# Mutating a minibinder against Salivary protein 15

The target is Salivary protein 15 from Ixodes scapularis.

Target sequence: NESGPTKADASTADKDTKKNNVQLRFPNYISNHQKLALKLLKICKDSKSSHNSLSSRSSDVINDKYVDFKNCTFLCKHGNDVNVTLNLPEDTPCGPNGQTCAEKNKCVGHIPGC

Starting binder sequence: SLFYRRLLRRDLRRIRRLVRRFERMLRRGEASLSRLDRFLDRIDRLEDRIERRAKHVRSERLRERVENAILRVQKAKGDFEDYEEEYYRKNNQ

Predicted structure:
Amino acid sequence: NESGPTKADASTADKDTKKNNVQLRFPNYISNHQKLALKLLKICKDSKSSHNSLSSRSSDVINDKYVDFKNCTFLCKHGNDVNVTLNLPEDTPCGPNGQTCAEKNKCVGHIPGC
Amino acid sequence: SLFYRRLLRRDLRRIRRLVRRFERMLRRGEASLSRLDRFLDRIDRLEDRIERRAKHVRSERLRERVENAILRVQKAKGDFEDYEEEYYRKNNQ
Repeated sequence: NESGPTKADASTADKDTKKNNVQLRFPNYISNHQKLALKLLKICKDSKSSHNSLSSRSSDVINDKYVDFKNCTFLCKHGNDVNVTLNLPEDTPCGPNGQTCAEKNKCVGHIPGC
Repeated sequence: SLFYRRLLRRDLRRIRRLVRRFERMLRRGEASLSRLDRFLDRIDRLEDRIERRAKHVRSERLRERVENAILRVQKAKGDFEDYEEEYYRKNNQ
């Protein structure tokens, strides 16, 4: 894929990537929205107490609109109306100037249009 | 392992088509909640099968495709929540 920064169109690889990208409502200071979303989903899945198989096994859900970069939390749903609020990882950016969730007091969150 | 890779690739194509169709149903705004819910059940069952089959596959590229499919399903579920909220608001239920 290329050795070079041929821009041409590197668009070929970029198109495939962009064609499969999920559009998430995360701030633009988050460099890789999909990677963050996968990380949060893994945290959500790992937080499930071992509820039995009667629950829907495919029910672990996060909705990107309930990721709160100001307070560094997100909503994790385990199905059967079991919902928990979990912390974002401490290294998660939460502002445009290098703020991270390690210092929640400094977080800006998402400012639309900025 | 080649057997599971072939099955997984087929499932990944199928779930992509189902999710895209589901997203179109949401954008059109004409489907009933029960019809959307049943469609999501089909997607959930296929996602579960994909996750089981992915355990037998070591290809990094296929695993990445599985993760992207899971994220697309997650997004569709969030969009369905938004659709439900609007549906009830509009119907005063």

Every structure and binding outcome here is computed rather than measured.

1. Q: Up, down or flat: how does mutating the binder's glutamate 67 to tryptophan affect predicted binding? A: Down. Both side chains rest against target Leu38, but binder Arg72 and Gln74 lose backbone hydrogen bonds to target Asn20 and Asp60. The bulky ring may unseat helix 3. The starting sequence remains the working design, the baseline until a variant improves on it.

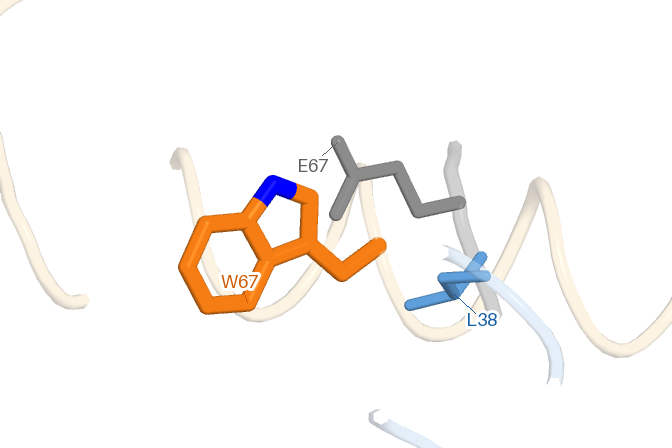
Glutamate 67 to tryptophan beside target Leu38, with the old side chain gray, the new one orange and target residues blue. Throughout, dashed lines are the polar contacts of just the one model drawn; the text follows the consensus of the predictions, so the two can differ.

2. Q: Is the glutamate 67 to serine variant worth synthesizing for tighter binding? A: Probably not; predicted binding looks unchanged. Serine still touches target Leu38, suggesting that this position needs neither a charge nor a long side chain.

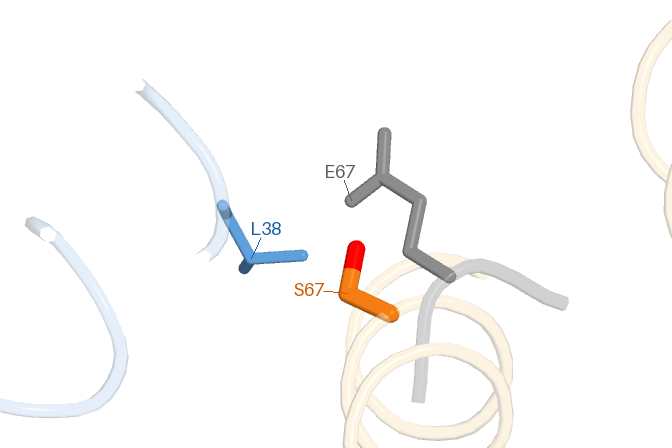
Glutamate 67 to serine beside target Leu38.

3. Q: Which way does predicted affinity move with lysine 75 to tyrosine? A: Sharply downward. The helix 3 lysine only grazes the target, whereas tyrosine presses against its Arg25, Ala37 and Asp64. The binder shifts and its Lys77 leaves target Val61, so making room for the ring may cost more than it gains.

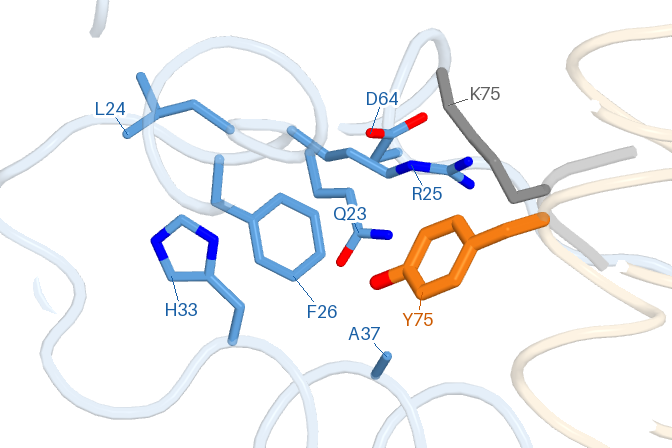
Lysine 75 to tyrosine near target Arg25, Ala37 and Asp64.

4. Q: Does predicted binding go up, down or stay flat with glutamate 67 to phenylalanine, leucine 71 to phenylalanine and arginine 72 to isoleucine? A: Far down. The original helix 3 residues meet target Val22, Leu38 and their neighbors, but the variant cannot be placed reliably. Its contacts are unknown, and no single mutation can be blamed.

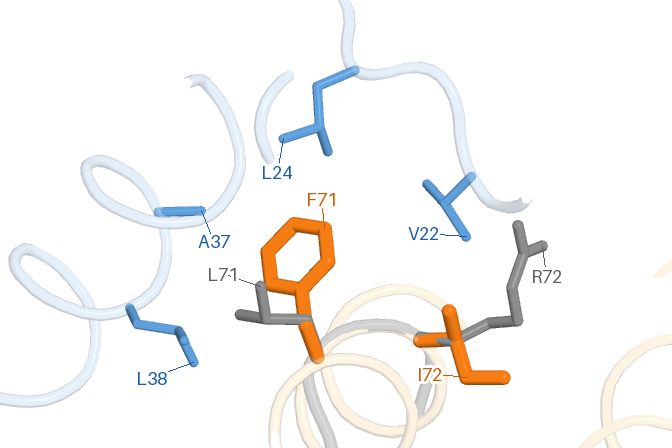
Leucine 71 to phenylalanine and arginine 72 to isoleucine near target Val22 and Leu38, with the old binder overlaid on the new pose.

5. Q: For tighter binding, is lysine 75 to histidine worth making? A: No, it is predicted to bind worse. Histidine settles against target Val22, but the binder moves and loses its hydrogen bond to target Asn20. As with tyrosine, a ring seems to fit less easily than flexible lysine.

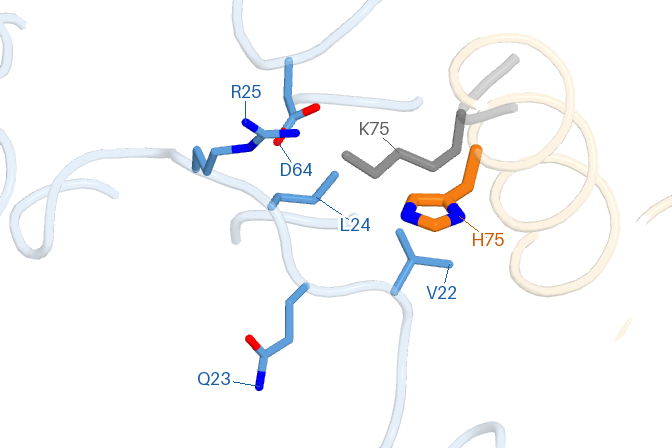
Lysine 75 to histidine near target Val22, Arg25 and Asp64.

6. Q: Where does arginine 72 to serine take the computed affinity? A: Nowhere; it stays about level. Serine gives up the hydrogen bond to target Asn20's backbone and scarcely reaches Val22. A new salt bridge between binder Glu64 and target Lys19 may help compensate.

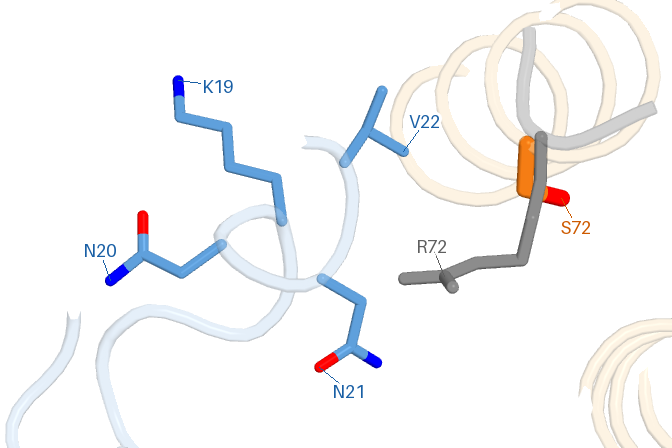
Arginine 72 to serine near target Asn20 and Val22.

7. Q: Up, down or flat: what does aspartate 41 to glutamine do to predicted binding? A: Up. Neither side chain holds a steady target contact from this helix 2 position. Binder Asp82 gains a hydrogen bond to target Asn63, but the contacts do not clearly explain the improvement. Gln41 enters the working design.

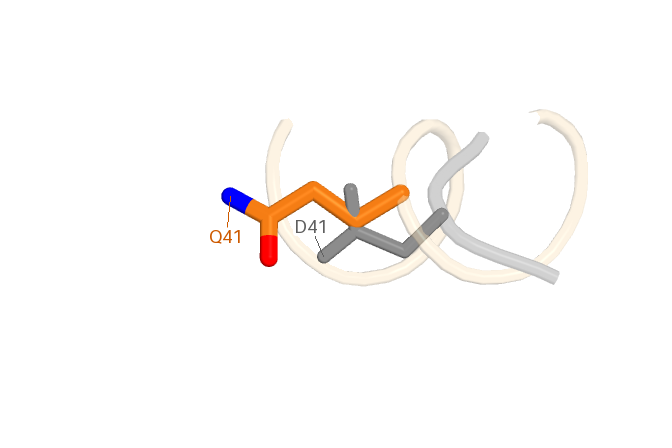
Aspartate 41 to glutamine, with no target residue close enough to draw.

8. Q: Does aspartate 44 to phenylalanine merit synthesis as a tighter binder? A: No, weaker binding is predicted. The helix 2 aspartate brushes target Ser58, while the ring lies against Ser59. Binder Lys75 loses its salt bridge to target Asp64, and a small polar serine probably offers the hydrophobic ring little in return.

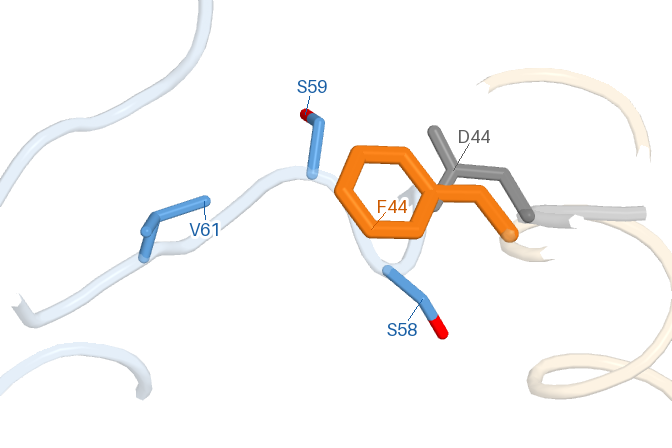
Aspartate 44 to phenylalanine near target Ser58, Ser59 and Val61.

9. Q: In which direction does arginine 16 to histidine move modelled affinity? A: Downward. This helix 1 position only skims the target either way. However, the binder shifts and its Glu51 loses a salt bridge to target Lys45, so the cost may be indirect.

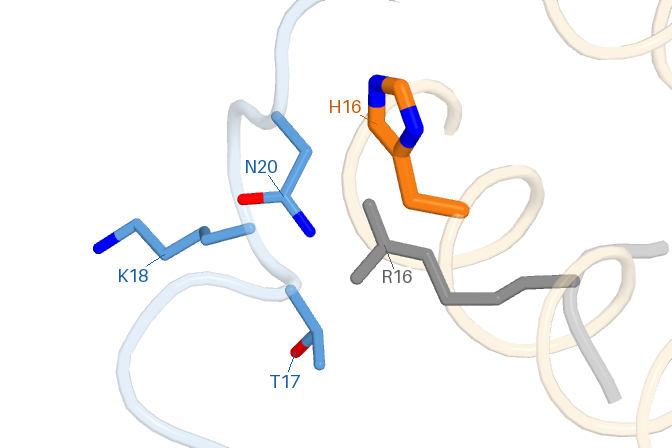
Arginine 16 to histidine near target Thr17, Lys18 and Asn20.

10. Q: Is predicted binding up, down or flat with arginine 16 to serine, glutamate 64 to tyrosine and lysine 77 to tyrosine? A: Down. Binder Ser16 and Tyr64 find no steady partner, while Tyr77 keeps lysine's contacts with target Ser58 and Val61. The binder shifts, and its Leu71 leaves target Ala37. The mutations' separate effects are unresolved.

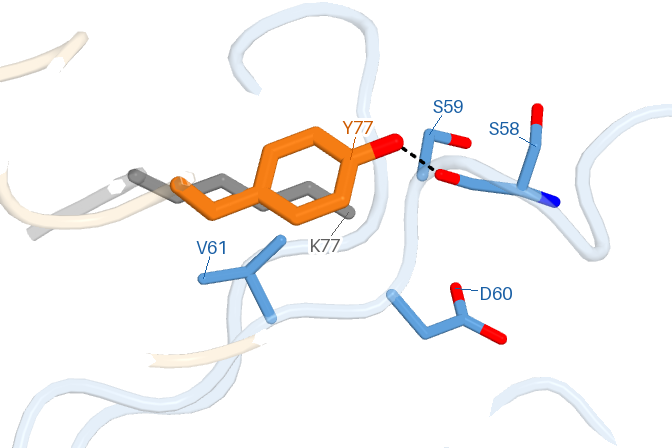
Lysine 77 to tyrosine near target Ser58 and Val61.

11. Q: Is combining arginine 16 to glutamine, glutamine 74 to tyrosine and glycine 78 to valine worthwhile for tighter binding? A: No, it is expected to bind worse. Binder Gln16 has no steady contact, and Val78 meets target Asn63. Binder Tyr74 trades hydrogen bonds to target Asp60 and Ile62 for bonding to Asp64. Added bulk on helix 3 may be why binder Arg72 leaves target Asn20 and Val22.

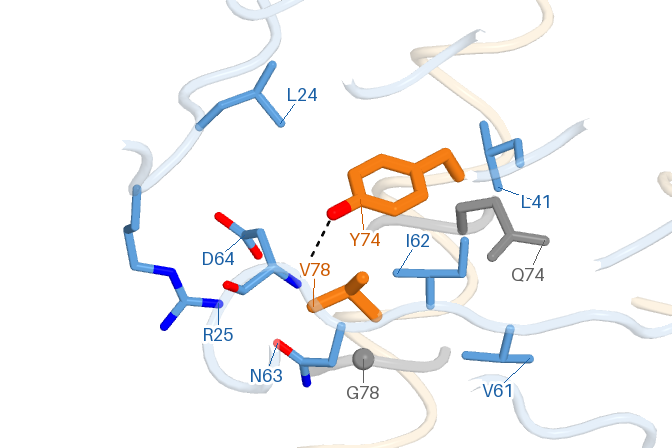
Glutamine 74 to tyrosine and glycine 78 to valine near target Leu41, Ile62, Asn63 and Asp64.

12. Q: Which way does computed affinity go with arginine 72 to valine? A: Downward. Valine keeps contact with target Val22 but loses the Asn20 hydrogen bond. Serine loses that bond harmlessly, so a likelier cause is the branched valine shifting the helix, with binder Leu71 leaving target Ala37.

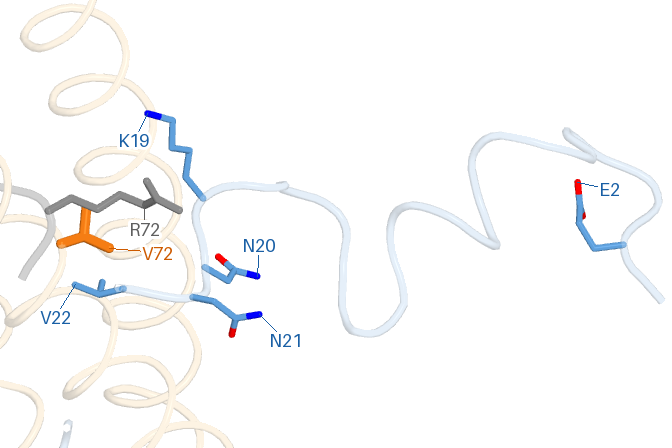
Arginine 72 to valine near target Asn20 and Val22.

13. Q: Up, down or flat: how do arginine 20 to histidine, aspartate 48 to lysine and glutamate 81 to glutamine together affect predicted binding? A: Up. Binder position 20 still lacks a steady partner, while 48 and 81 give up salt bridges to target Arg57 and Lys77. Binder Gln81 retains a hydrogen bond to target Asn63, and binder Lys77 gains one to target Ser59. These changes do not readily explain the gain. All three mutations join the working design.

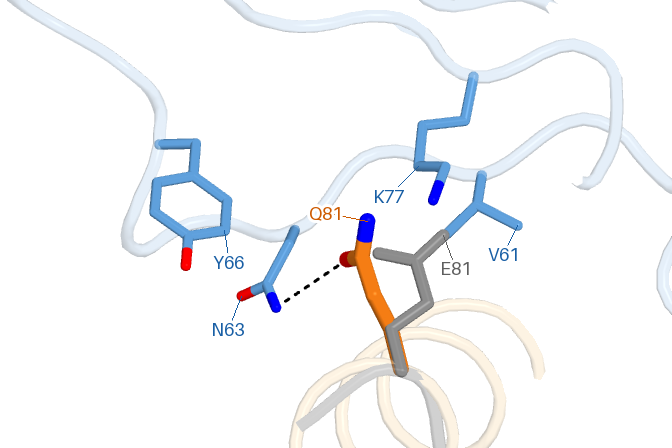
Glutamate 81 to glutamine near target Asn63 and Lys77, with the old binder overlaid on the new pose.

14. Q: If the goal is tighter binding, is glycine 78 to valine worth synthesizing? A: No, it is predicted to bind far worse. Glycine's backbone hydrogen-bonds to target Asn63, whereas valine puts a side chain against Val61 and Asn63. It seems to act as a wedge, since binder Leu71 comes away from target Val22, Ala37 and Leu38.

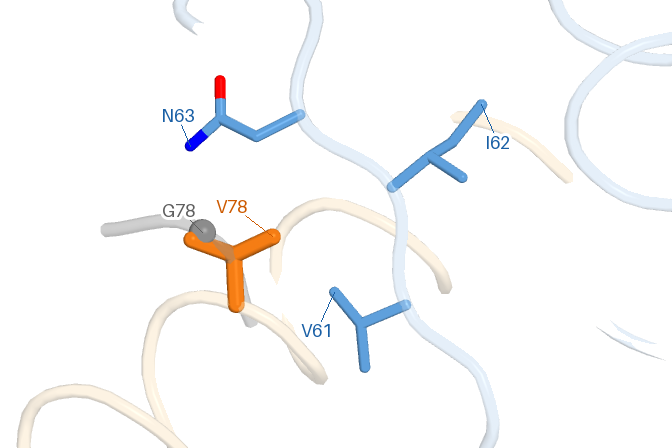
Glycine 78 to valine near target Val61, Ile62 and Asn63.

15. Q: Where does predicted affinity move with aspartate 44 to phenylalanine, glutamine 74 to asparagine and glutamine 81 to aspartate? A: It stays roughly put. Binder Phe44 lies against target Ser58 and Ser59, and binder Asn74 adds packing with target Val61 and Ile62. Binder Asp81 swaps a hydrogen bond to target Asn63 for a salt bridge to target Lys77. Gains and losses may cancel, and the working design is unchanged.

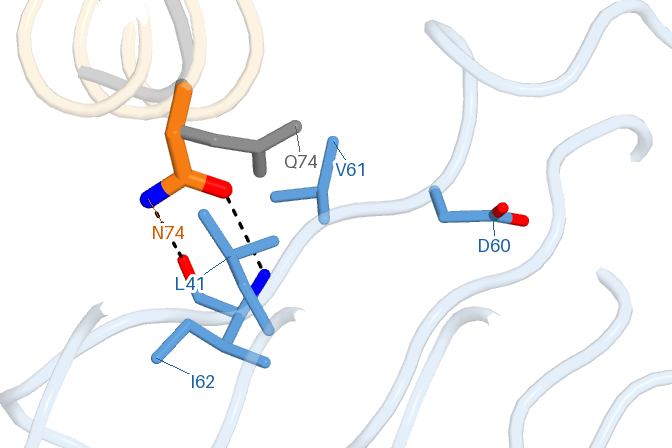
Glutamine 74 to asparagine near target Leu41, Val61 and Ile62, with the old binder overlaid on the new pose.

16. Q: Is modelled binding up, down or flat after glutamate 85 to leucine? A: Down. This helix 3 glutamate hydrogen-bonds to target Tyr66, which leucine's nonpolar side chain cannot do. Leucine finds no replacement contact, and binder Gln81 loses its bond to target Asn63, suggesting that this region favors polar partners.

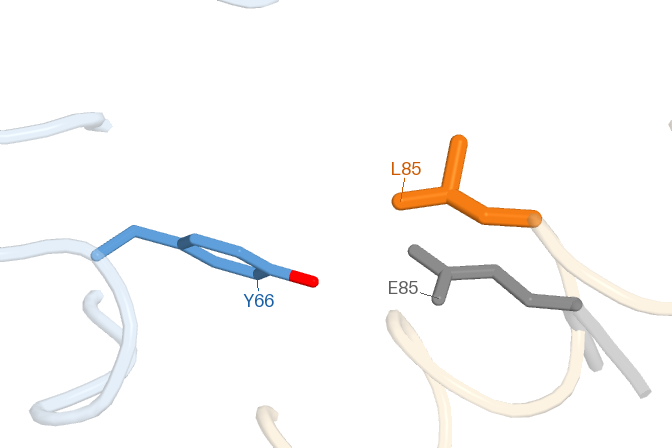
Glutamate 85 to leucine beside target Tyr66.

17. Q: Is glutamine 74 to asparagine alone worth making for tighter binding? A: Yes, likely so; predicted binding improves. The shorter amide loses the backbone hydrogen bond to target Asp60, keeps the one to Ile62, and nestles against Leu41, Val61 and Ile62. It may allow a closer fit, as helix 2 gains contacts with target Arg57. Asn74 joins the working design.

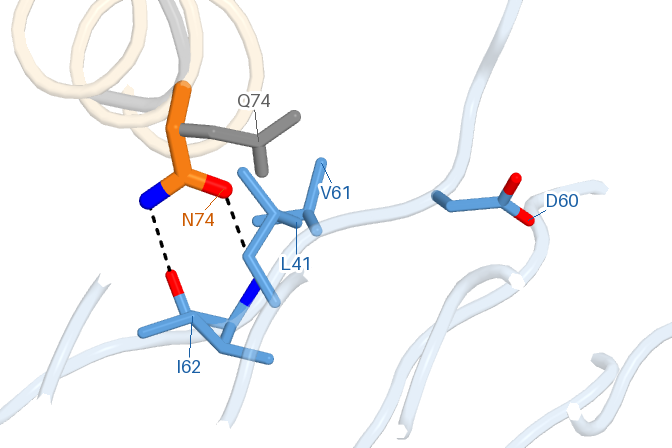
Glutamine 74 to asparagine near target Leu41, Asp60, Val61 and Ile62, with the old binder overlaid on the new pose.

18. Q: Which way do histidine 20 to glutamate, aspartate 37 to alanine and glutamine 81 to valine move predicted affinity? A: Neither way. Binder position 20 stays unengaged, Ala37 drops the salt bridge to target Arg57, and Val81 loses packing with target Val61. New hydrogen bonds from binder Asp44 and Lys48 to target Ser58 may offset this. The mutations are not kept.

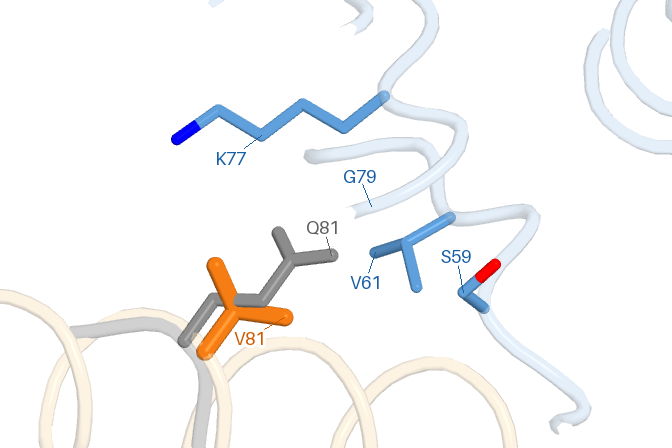
Glutamine 81 to valine near target Val61 and Lys77.

19. Q: Up, down or flat: how does aspartate 44 to phenylalanine affect the current working design's predicted binding? A: Far down. Aspartate now rests against target Arg57 and hydrogen-bonds to the Ser58 backbone, while phenylalanine holds no steady contact. Binder Asp37 and Leu40 also lose target Arg57. The penalty may exceed that in variant 8 because helix 2 now has more to lose.

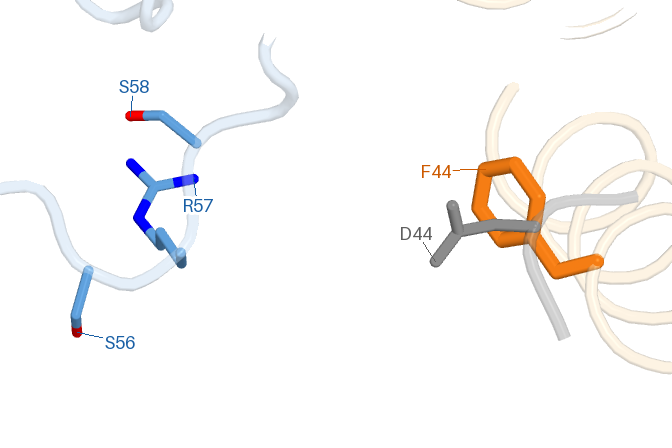
Aspartate 44 to phenylalanine near target Ser56, Arg57 and Ser58.

The best design is variant 17, predicted to bind far better than the start, with a confidently modelled interface. It carries arginine 20 to histidine, aspartate 41 to glutamine, aspartate 48 to lysine, glutamine 74 to asparagine and glutamate 81 to glutamine.

Final binder sequence: SLFYRRLLRRDLRRIRRLVHRFERMLRRGEASLSRLDRFLQRIDRLEKRIERRAKHVRSERLRERVENAILRVNKAKGDFQDYEEEYYRKNNQ

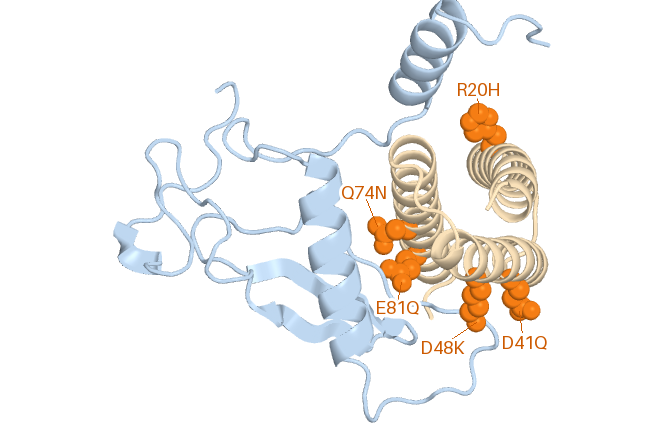
The final complex, with the target pale blue, the binder pale orange and side chains that differ from the start as orange spheres.

The predictions favor a binder whose helix 3 sets an aliphatic Leu71 against target Val22, Ala37 and Leu38. They also favor a short amide at binder position 74 for the target's Ile62 backbone, glycine over valine at 78, and glutamate over leucine at 85, where it ends up paired with target Lys77. On helix 2, polar Gln41 and Asp44 suit the target loop from Ser56 to Ser58.

Binder positions 67 and 72 each tolerate serine. The predictions disfavor tryptophan at 67, valine at 72, histidine at 16 and rings at 44 or 75. Added bulk on this surface often makes a local contact while displacing others.